Scientist: The target is an HTH marR-type domain-containing protein from Sphingomonadales.

Target sequence: MAVLTSAFDNLLGYQMRRATAVLMADFVRTLSDFDMRPAEVTTLLVIAENPDCSQSEVGEAIAIKRANMVPIIARLIERDLVARTRVDGRSLALRVTEKGADLAADAWRRIAEHEARFRDRLAPEDLQTVLAALPVLRTAIDDAPSVGEQ

Starting binder: SARETLKRIFNLFKEIFKSARKKSGSEDEDEAEESLEEFLEDLEDFIEYLYEHPDPELLIESFLDAVADLFGDVDEELFDEFEAELREFLDELR

Predicted complex (target, then binder):
Amino acid sequence: MAVLTSAFDNLLGYQMRRATAVLMADFVRTLSDFDMRPAEVTTLLVIAENPDCSQSEVGEAIAIKRANMVPIIARLIERDLVARTRVDGRSLALRVTEKGADLAADAWRRIAEHEARFRDRLAPEDLQTVLAALPVLRTAIDDAPSVGEQ
Amino acid sequence: SARETLKRIFNLFKEIFKSARKKSGSEDEDEAEESLEEFLEDLEDFIEYLYEHPDPELLIESFLDAVADLFGDVDEELFDEFEAELREFLDELR
Repeated sequence: MAVLTSAFDNLLGYQMRRATAVLMADFVRTLSDFDMRPAEVTTLLVIAENPDCSQSEVGEAIAIKRANMVPIIARLIERDLVARTRVDGRSLALRVTEKGADLAADAWRRIAEHEARFRDRLAPEDLQTVLAALPVLRTAIDDAPSVGEQ
Repeated sequence: SARETLKRIFNLFKEIFKSARKKSGSEDEDEAEESLEEFLEDLEDFIEYLYEHPDPELLIESFLDAVADLFGDVDEELFDEFEAELREFLDELR
């Protein structure tokens, strides 16, 4: 095992990947008995907070490709956690069932415990700085539309 | 054959795309080609999910919902034909 100060320690992407790995591992562990993947839980929670949303709107909100949303929604419906209602022509609205709402409430409680384990490590001003800074990074460099060009 | 059915599925998808763009009034041919390529990648991913899924019937309704939502005001006859070909594809995989 090499015991060296890494030049990577000053790289933003390196530090973010390391922090994300720890957070995700705890998230998965916290929700392990739900028999659901993280994307499925997140999708359920988004639908619970946004009744009558579309599948495409959920995919955009959580940055999941349209094709990848298909098996996620199908599984939530199979488990009777989400229901479709036809709105208009071929358009469908999604909402949670009573069973889905109960599961979402339980998931939120466990996520709050997960979040507390990490948020409590930070001074409040550091937490606020991080939460303010991260959205700036989420705009895709190559996918951003150019003003007046192209 | 499943291969021939798959070709018809992709062709119908392209027709639905073209029909939807006429209704929306989109004018830029280069944007249209880039959008179509992205949507075809989504279709390829979905076909792969169908092929690999132990119960692919569960996926079809969610995929049809995604296609309808993506294009908005779809040509009903083209869409019905697209759905029929998808279901025939599934039957041919059994």

Colleague: The structures and outcomes we discuss are computed predictions, plausible but not measured.

Scientist: What do Tyr49Glu and Glu61Gln, in binder helices 2 and 3, do?

Colleague: The starting binder has no reliable pose, so neither original residue has assignable contacts. The calculation disfavors this mutant. Its placement is also uncertain, leaving the result unexplained.

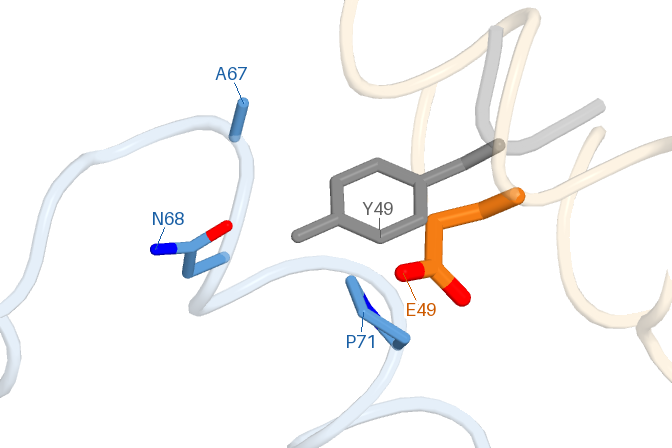
Tyr49Glu, with the old side chain gray, the new one orange, and target Ala67, Asn68 and Pro71 blue. These views use one predicted model apiece and draw its polar contacts as dashes; only those that persist from model to model count as bonds in the text.

Scientist: What about Leu59Asn and Phe63Arg in helix 3, with Phe79Lys and Glu83Pro in helix 4?

Colleague: They are disfavored, again without a dependable pose. Losing three hydrophobic side chains and putting proline in a helix may destabilize the fold.

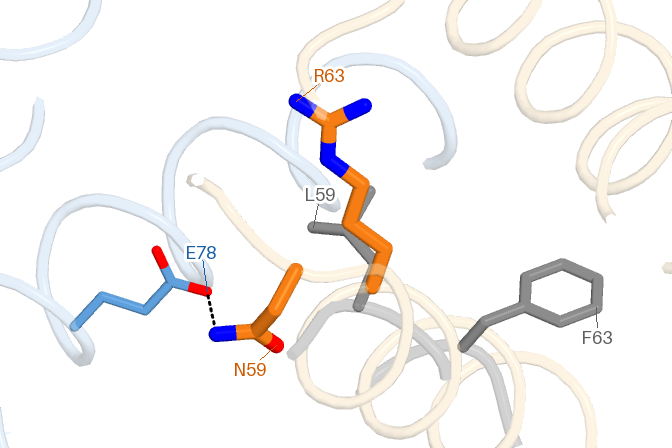
Leu59Asn and Phe63Arg with target Glu78, the old binder overlaid on the new pose.

Scientist: And Asp45Asn in helix 2 with Asp80Val in helix 4?

Colleague: This pair is disfavored too. It removes two negative charges, but there are no trustworthy contacts to explain the outcome.

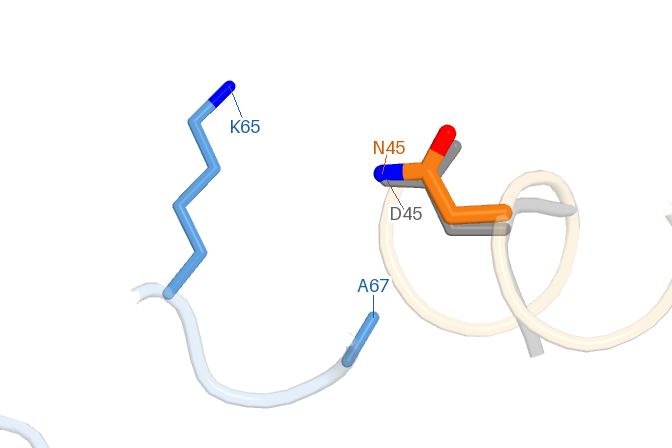
Asp45Asn with target Lys65 and Ala67.

Scientist: How does Phe79Tyr fare alone?

Colleague: The calculation disfavors it. The ring gains a hydroxyl, and the binder still has no settled placement.

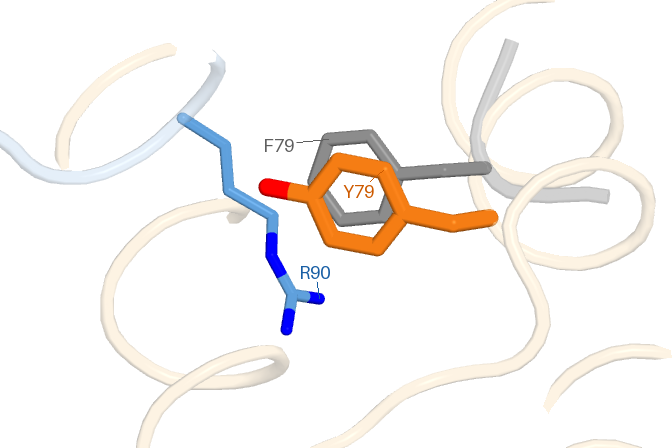
Phe79Tyr with target Arg90.

Scientist: And Phe79Asp?

Colleague: Also disfavored, with the pose unresolved. Trading a ring for a charge may cost internal packing. The starting sequence remains the working design.

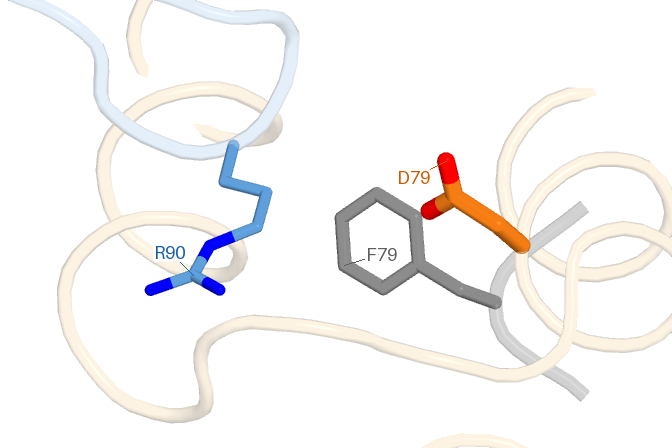
Phe79Asp with target Arg90.

Scientist: What happens with Asp65Ala in helix 3?

Colleague: The aspartate has no assignable partner. The change is favored and gives a new working design. A pose now emerges, with the alanine against target Leu92. A small, helix-friendly methyl group probably suits that nonpolar neighbor better than a carboxylate.

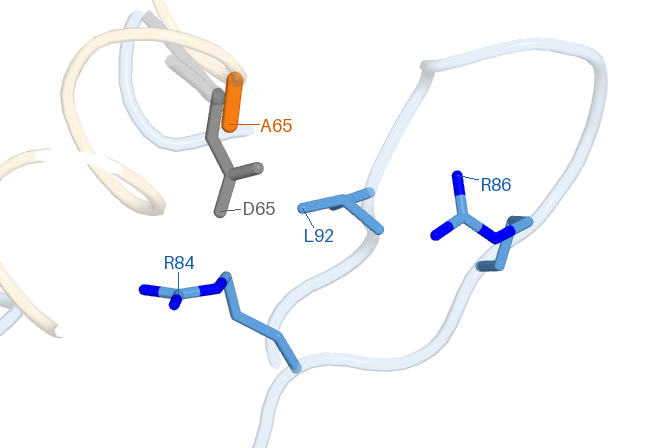
Asp65Ala with target Arg84, Arg86 and Leu92.

Scientist: Suppose we add Phe46Lys and Leu58Phe?

Colleague: Binder Phe46, in helix 2, rests on target Val70, and Leu58, in helix 3, meets target Glu78. The mutant is strongly disfavored and dropped. The pose becomes uncertain again, perhaps from charge at a hydrophobic contact or crowding by the new ring.

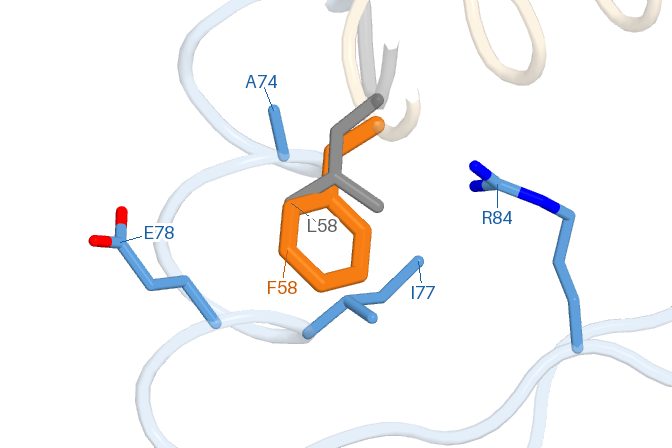
Leu58Phe with target Ala74, Ile77, Glu78 and Arg84.

Scientist: What of Arg21Lys, Ala66Gln, Glu76Asp and Phe79Tyr together?

Colleague: Binder Arg21, in helix 1, has no lasting contact. Its Ala66 touches target Arg66, while Glu76 and Phe79 in helix 4 engage target Arg90 through charge and packing. The calculation favors the set, and all four carry forward.

Gln66 hydrogen-bonds to target Gln55 and the target's Arg66 backbone. Asp76 keeps the salt bridge and adds a backbone hydrogen bond to target Arg90, where Tyr79 still packs, though binder Glu83 loses its bridge. The added bonds may help, but no single change can be credited, and Phe79Tyr alone is disfavored in the starting binder.

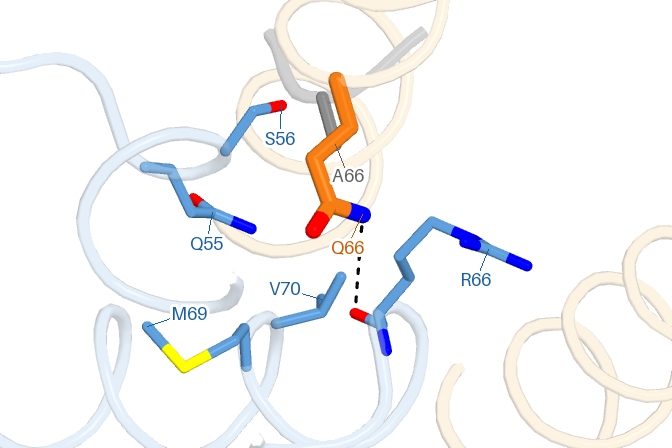
Ala66Gln with target Gln55, Ser56 and Arg66.

Scientist: How about Leu59Ile with Glu61Asp?

Colleague: In helix 3, Leu59 contacts target Val70 and Glu61 forms a salt bridge with target Arg84. This mutant is disfavored, so the working design stands. Ile59 reaches target Val70 and Pro71, but the shorter Asp61 only grazes target Arg84, and binder Phe46 leaves target Val70. Those losses may outweigh the gains.

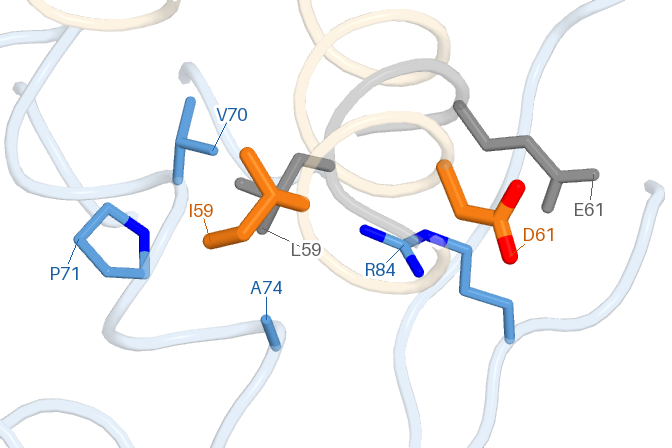
Leu59Ile and Glu61Asp with target Val70, Pro71 and Arg84.

Scientist: And Glu61Asp with His53Asp?

Colleague: Glu61 has that same bridge, and His53, in a binder loop, hydrogen-bonds to target Glu78. This pairing is favored and kept. Asp53 only brushes target Pro71, as Asp61 does target Arg84, which hardly explains the gain. New hydrogen bonds from binder Ser62 and Asp69 to the target backbone at Val70 and Ser56 may contribute.

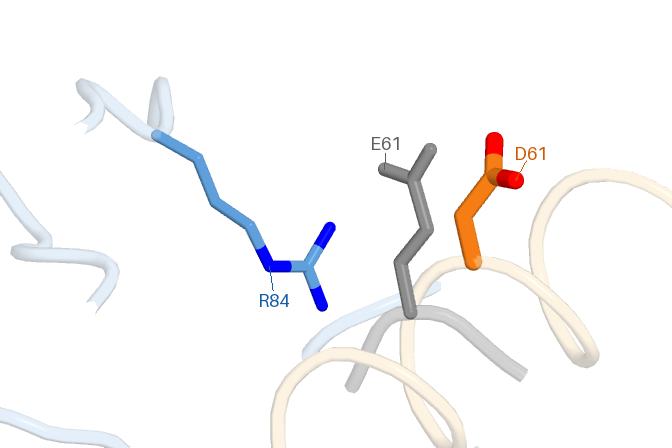
Glu61Asp with target Arg84.

Scientist: What do Phe39Tyr and Asp55Asn do?

Colleague: Phe39, in helix 2, lies against target Arg66, and the loop's Asp55 sits near the like charge of target Glu78. The calculation favors the pair, and both join the working design. Tyr39 keeps the packing, while Asn55 makes only slight contact with the glutamate. Relief of repulsion is a plausible reason, though neither change is isolated.

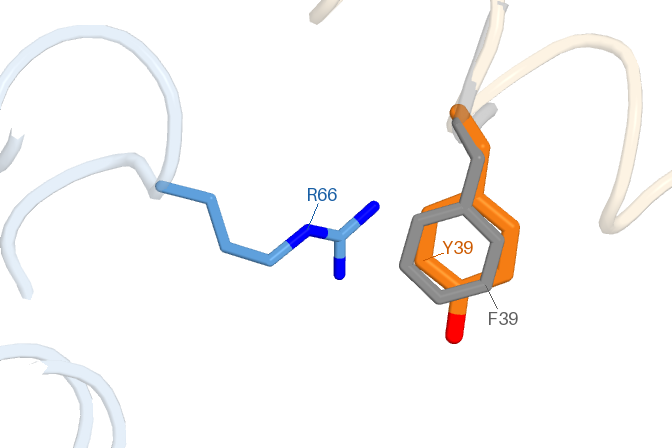
Phe39Tyr with target Arg66.

Scientist: What about Phe63Tyr and Leu70Asn in helix 3?

Colleague: Phe63 leans on target Val70, and Leu70 on target Arg66. The calculation has no real preference, so neither is kept. Tyr63 retains its contact, while Asn70 scarcely reaches target Ser56 and Arg66. A hydrogen bond from binder Asp69 to the target's Ser56 backbone may offset the reduced packing.

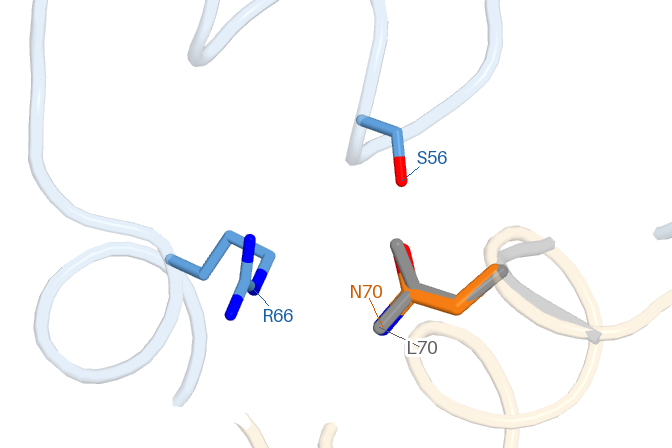
Leu70Asn with target Ser56 and Arg66.

Scientist: And Phe63Tyr alone, at that contact with target Val70?

Colleague: It is about neutral, and phenylalanine stays. Tyrosine meets the same valine, suggesting that the hydroxyl adds little.

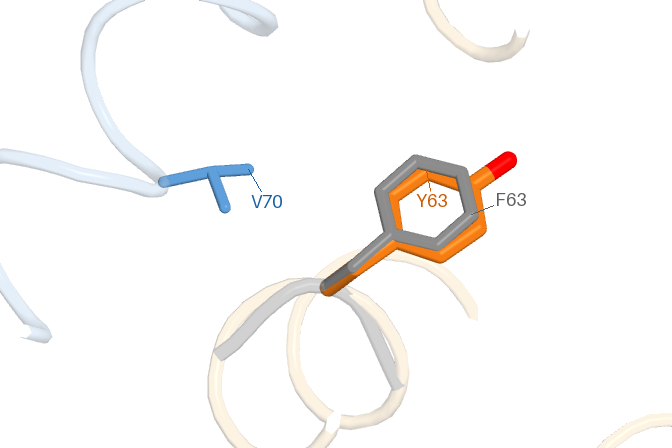
Phe63Tyr with target Val70.

Scientist: How do Phe46Val and Gly72Pro fare?

Colleague: Phe46 sits on target Val70, while Gly72, in a binder loop, has no stable partner. The mutant is favored and becomes the working design. Val46 touches target Ala67 and Val70, and Pro72 skims target Arg90, which gains a hydrogen bond from the binder's Val74 backbone. A closer fit, a stiffer loop or both could be responsible.

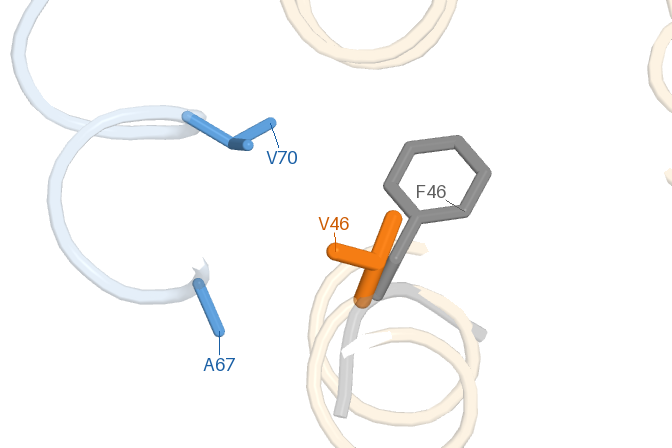
Phe46Val with target Ala67 and Val70.

Scientist: What does Ser62Leu do in helix 3?

Colleague: The serine hydrogen-bonds to target Gln55, Arg84 and the Val70 backbone. Leucine is favored by the calculation and carried forward. It keeps the backbone hydrogen bond to target Gln55 and nestles against target Ile73, Ala74 and Ile77, while binder Asp61 gains a salt bridge with target Arg84. Covering that hydrophobic patch probably outweighs losing the hydroxyl's bonds.

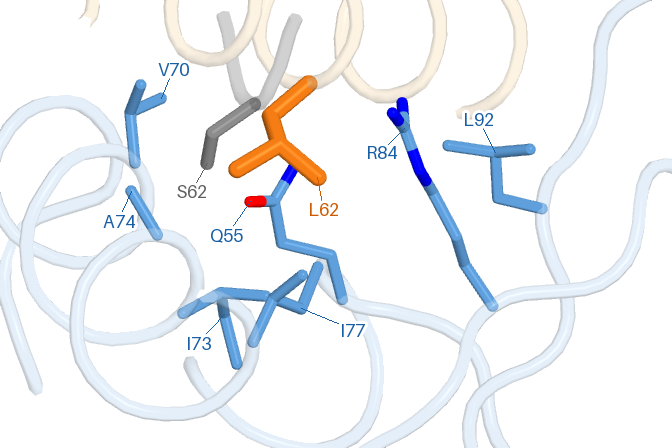
Ser62Leu with target Gln55, Ile73, Ala74 and Ile77.

Scientist: And Leu58Tyr with Gln66Asn?

Colleague: Leu58 lies across target Ala74, Ile77 and Glu78, and Gln66 contacts target Arg66 and bonds to its backbone. The calculation strongly disfavors this mutant, so it is dropped. Tyr58 trades target Ala74 for Arg84, and Asn66 meets target Gln55 instead. Binder Asp42 and Val46 also lose packing. The ring may be too bulky, or the amide too short.

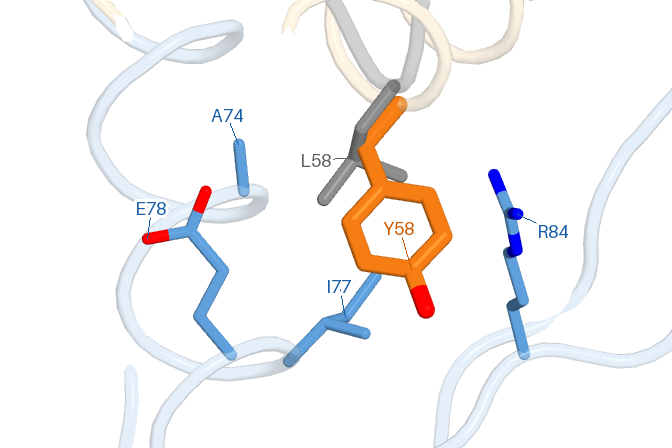
Leu58Tyr with target Ala74, Ile77, Glu78 and Arg84.

Scientist: What about Asp42Ser with Leu62Gln?

Colleague: Asp42, in helix 2, forms a salt bridge with target Arg66 and touches target Ala67, while Leu62 covers the hydrophobic patch. The pair is heavily disfavored and set aside. Ser42 loses the bridge. Gln62 hydrogen-bonds to target Gln55 and Arg84 but puts a polar side chain against target Ile73 and Ile77. Either change could be costly.

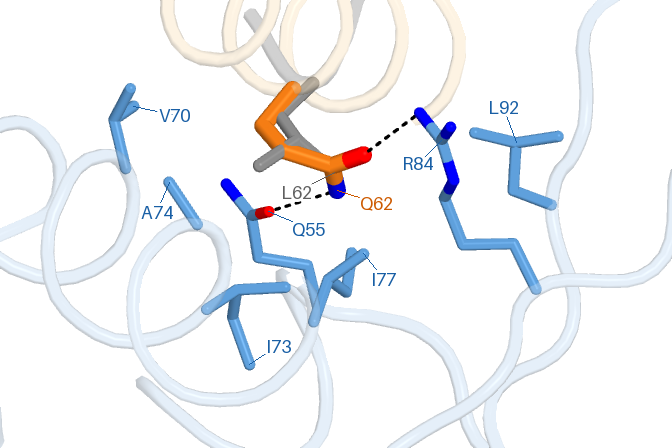
Leu62Gln with target Gln55, Ile73, Ile77 and Arg84.

Scientist: And Asp45Thr?

Colleague: Asp45 pairs with the charge of target Lys65 and contacts target Ala67. The calculation rates the two about equally, so aspartate stays. Threonine keeps the packing without the salt bridge, suggesting that this bridge matters little.

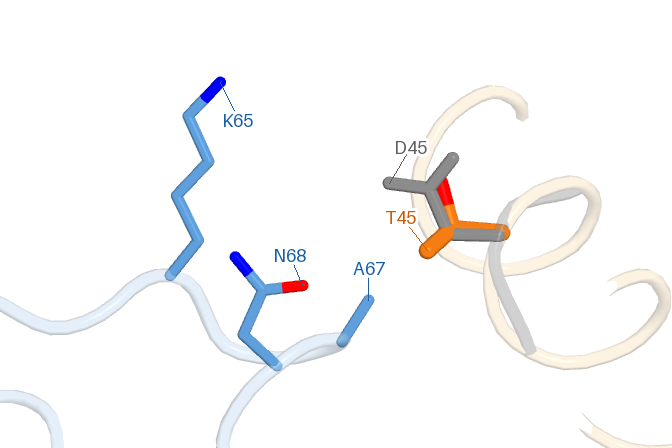
Asp45Thr with target Lys65, Ala67 and Asn68.

Scientist: Which design is best overall?

Colleague: The working design reached with Ser62Leu. The calculation strongly favors it over the start and predicts its interface with confidence.

Its sequence: SARETLKRIFNLFKEIFKSAKKKSGSEDEDEAEESLEEYLEDLEDVIEYLYEDPNPELLIDLFLAQVADLFPDVDDELYDEFEAELREFLDELR

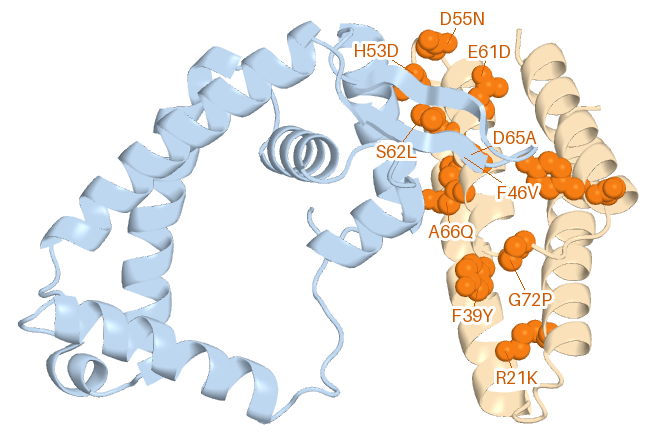
The final complex, with the target pale blue, the binder pale orange and side chains differing from the start as orange spheres.

Scientist: So what does this target want from a binder?

Colleague: The predictions favor a hydrophobic center. Binder Leu58 and Leu62 cover the target helix around Ala74 and Ile77, binder Leu59 and Phe63 meet target Val70, and a small Ala65 fits against target Leu92. From helix 2, Val46 and Tyr49 cover target Ala67.

Around that center, they favor acids facing the target's arginines: binder Asp42 at Arg66, binder Asp61 at Arg84, and binder Asp76 and Asp80 at Arg90. The binder's aromatic Tyr39 and Tyr79 lie against target Arg66 and Arg90. Neutral amides appear to suit binder position 55, beside target Glu78, and position 66, where glutamine reaches the target backbone.

They argue against an acid at binder position 65. Less certainly, because these changes come in pairs, they discourage lysine at 46, aromatic rings at 58, shorter side chains at 42 and 66, and glutamine in place of leucine at 62.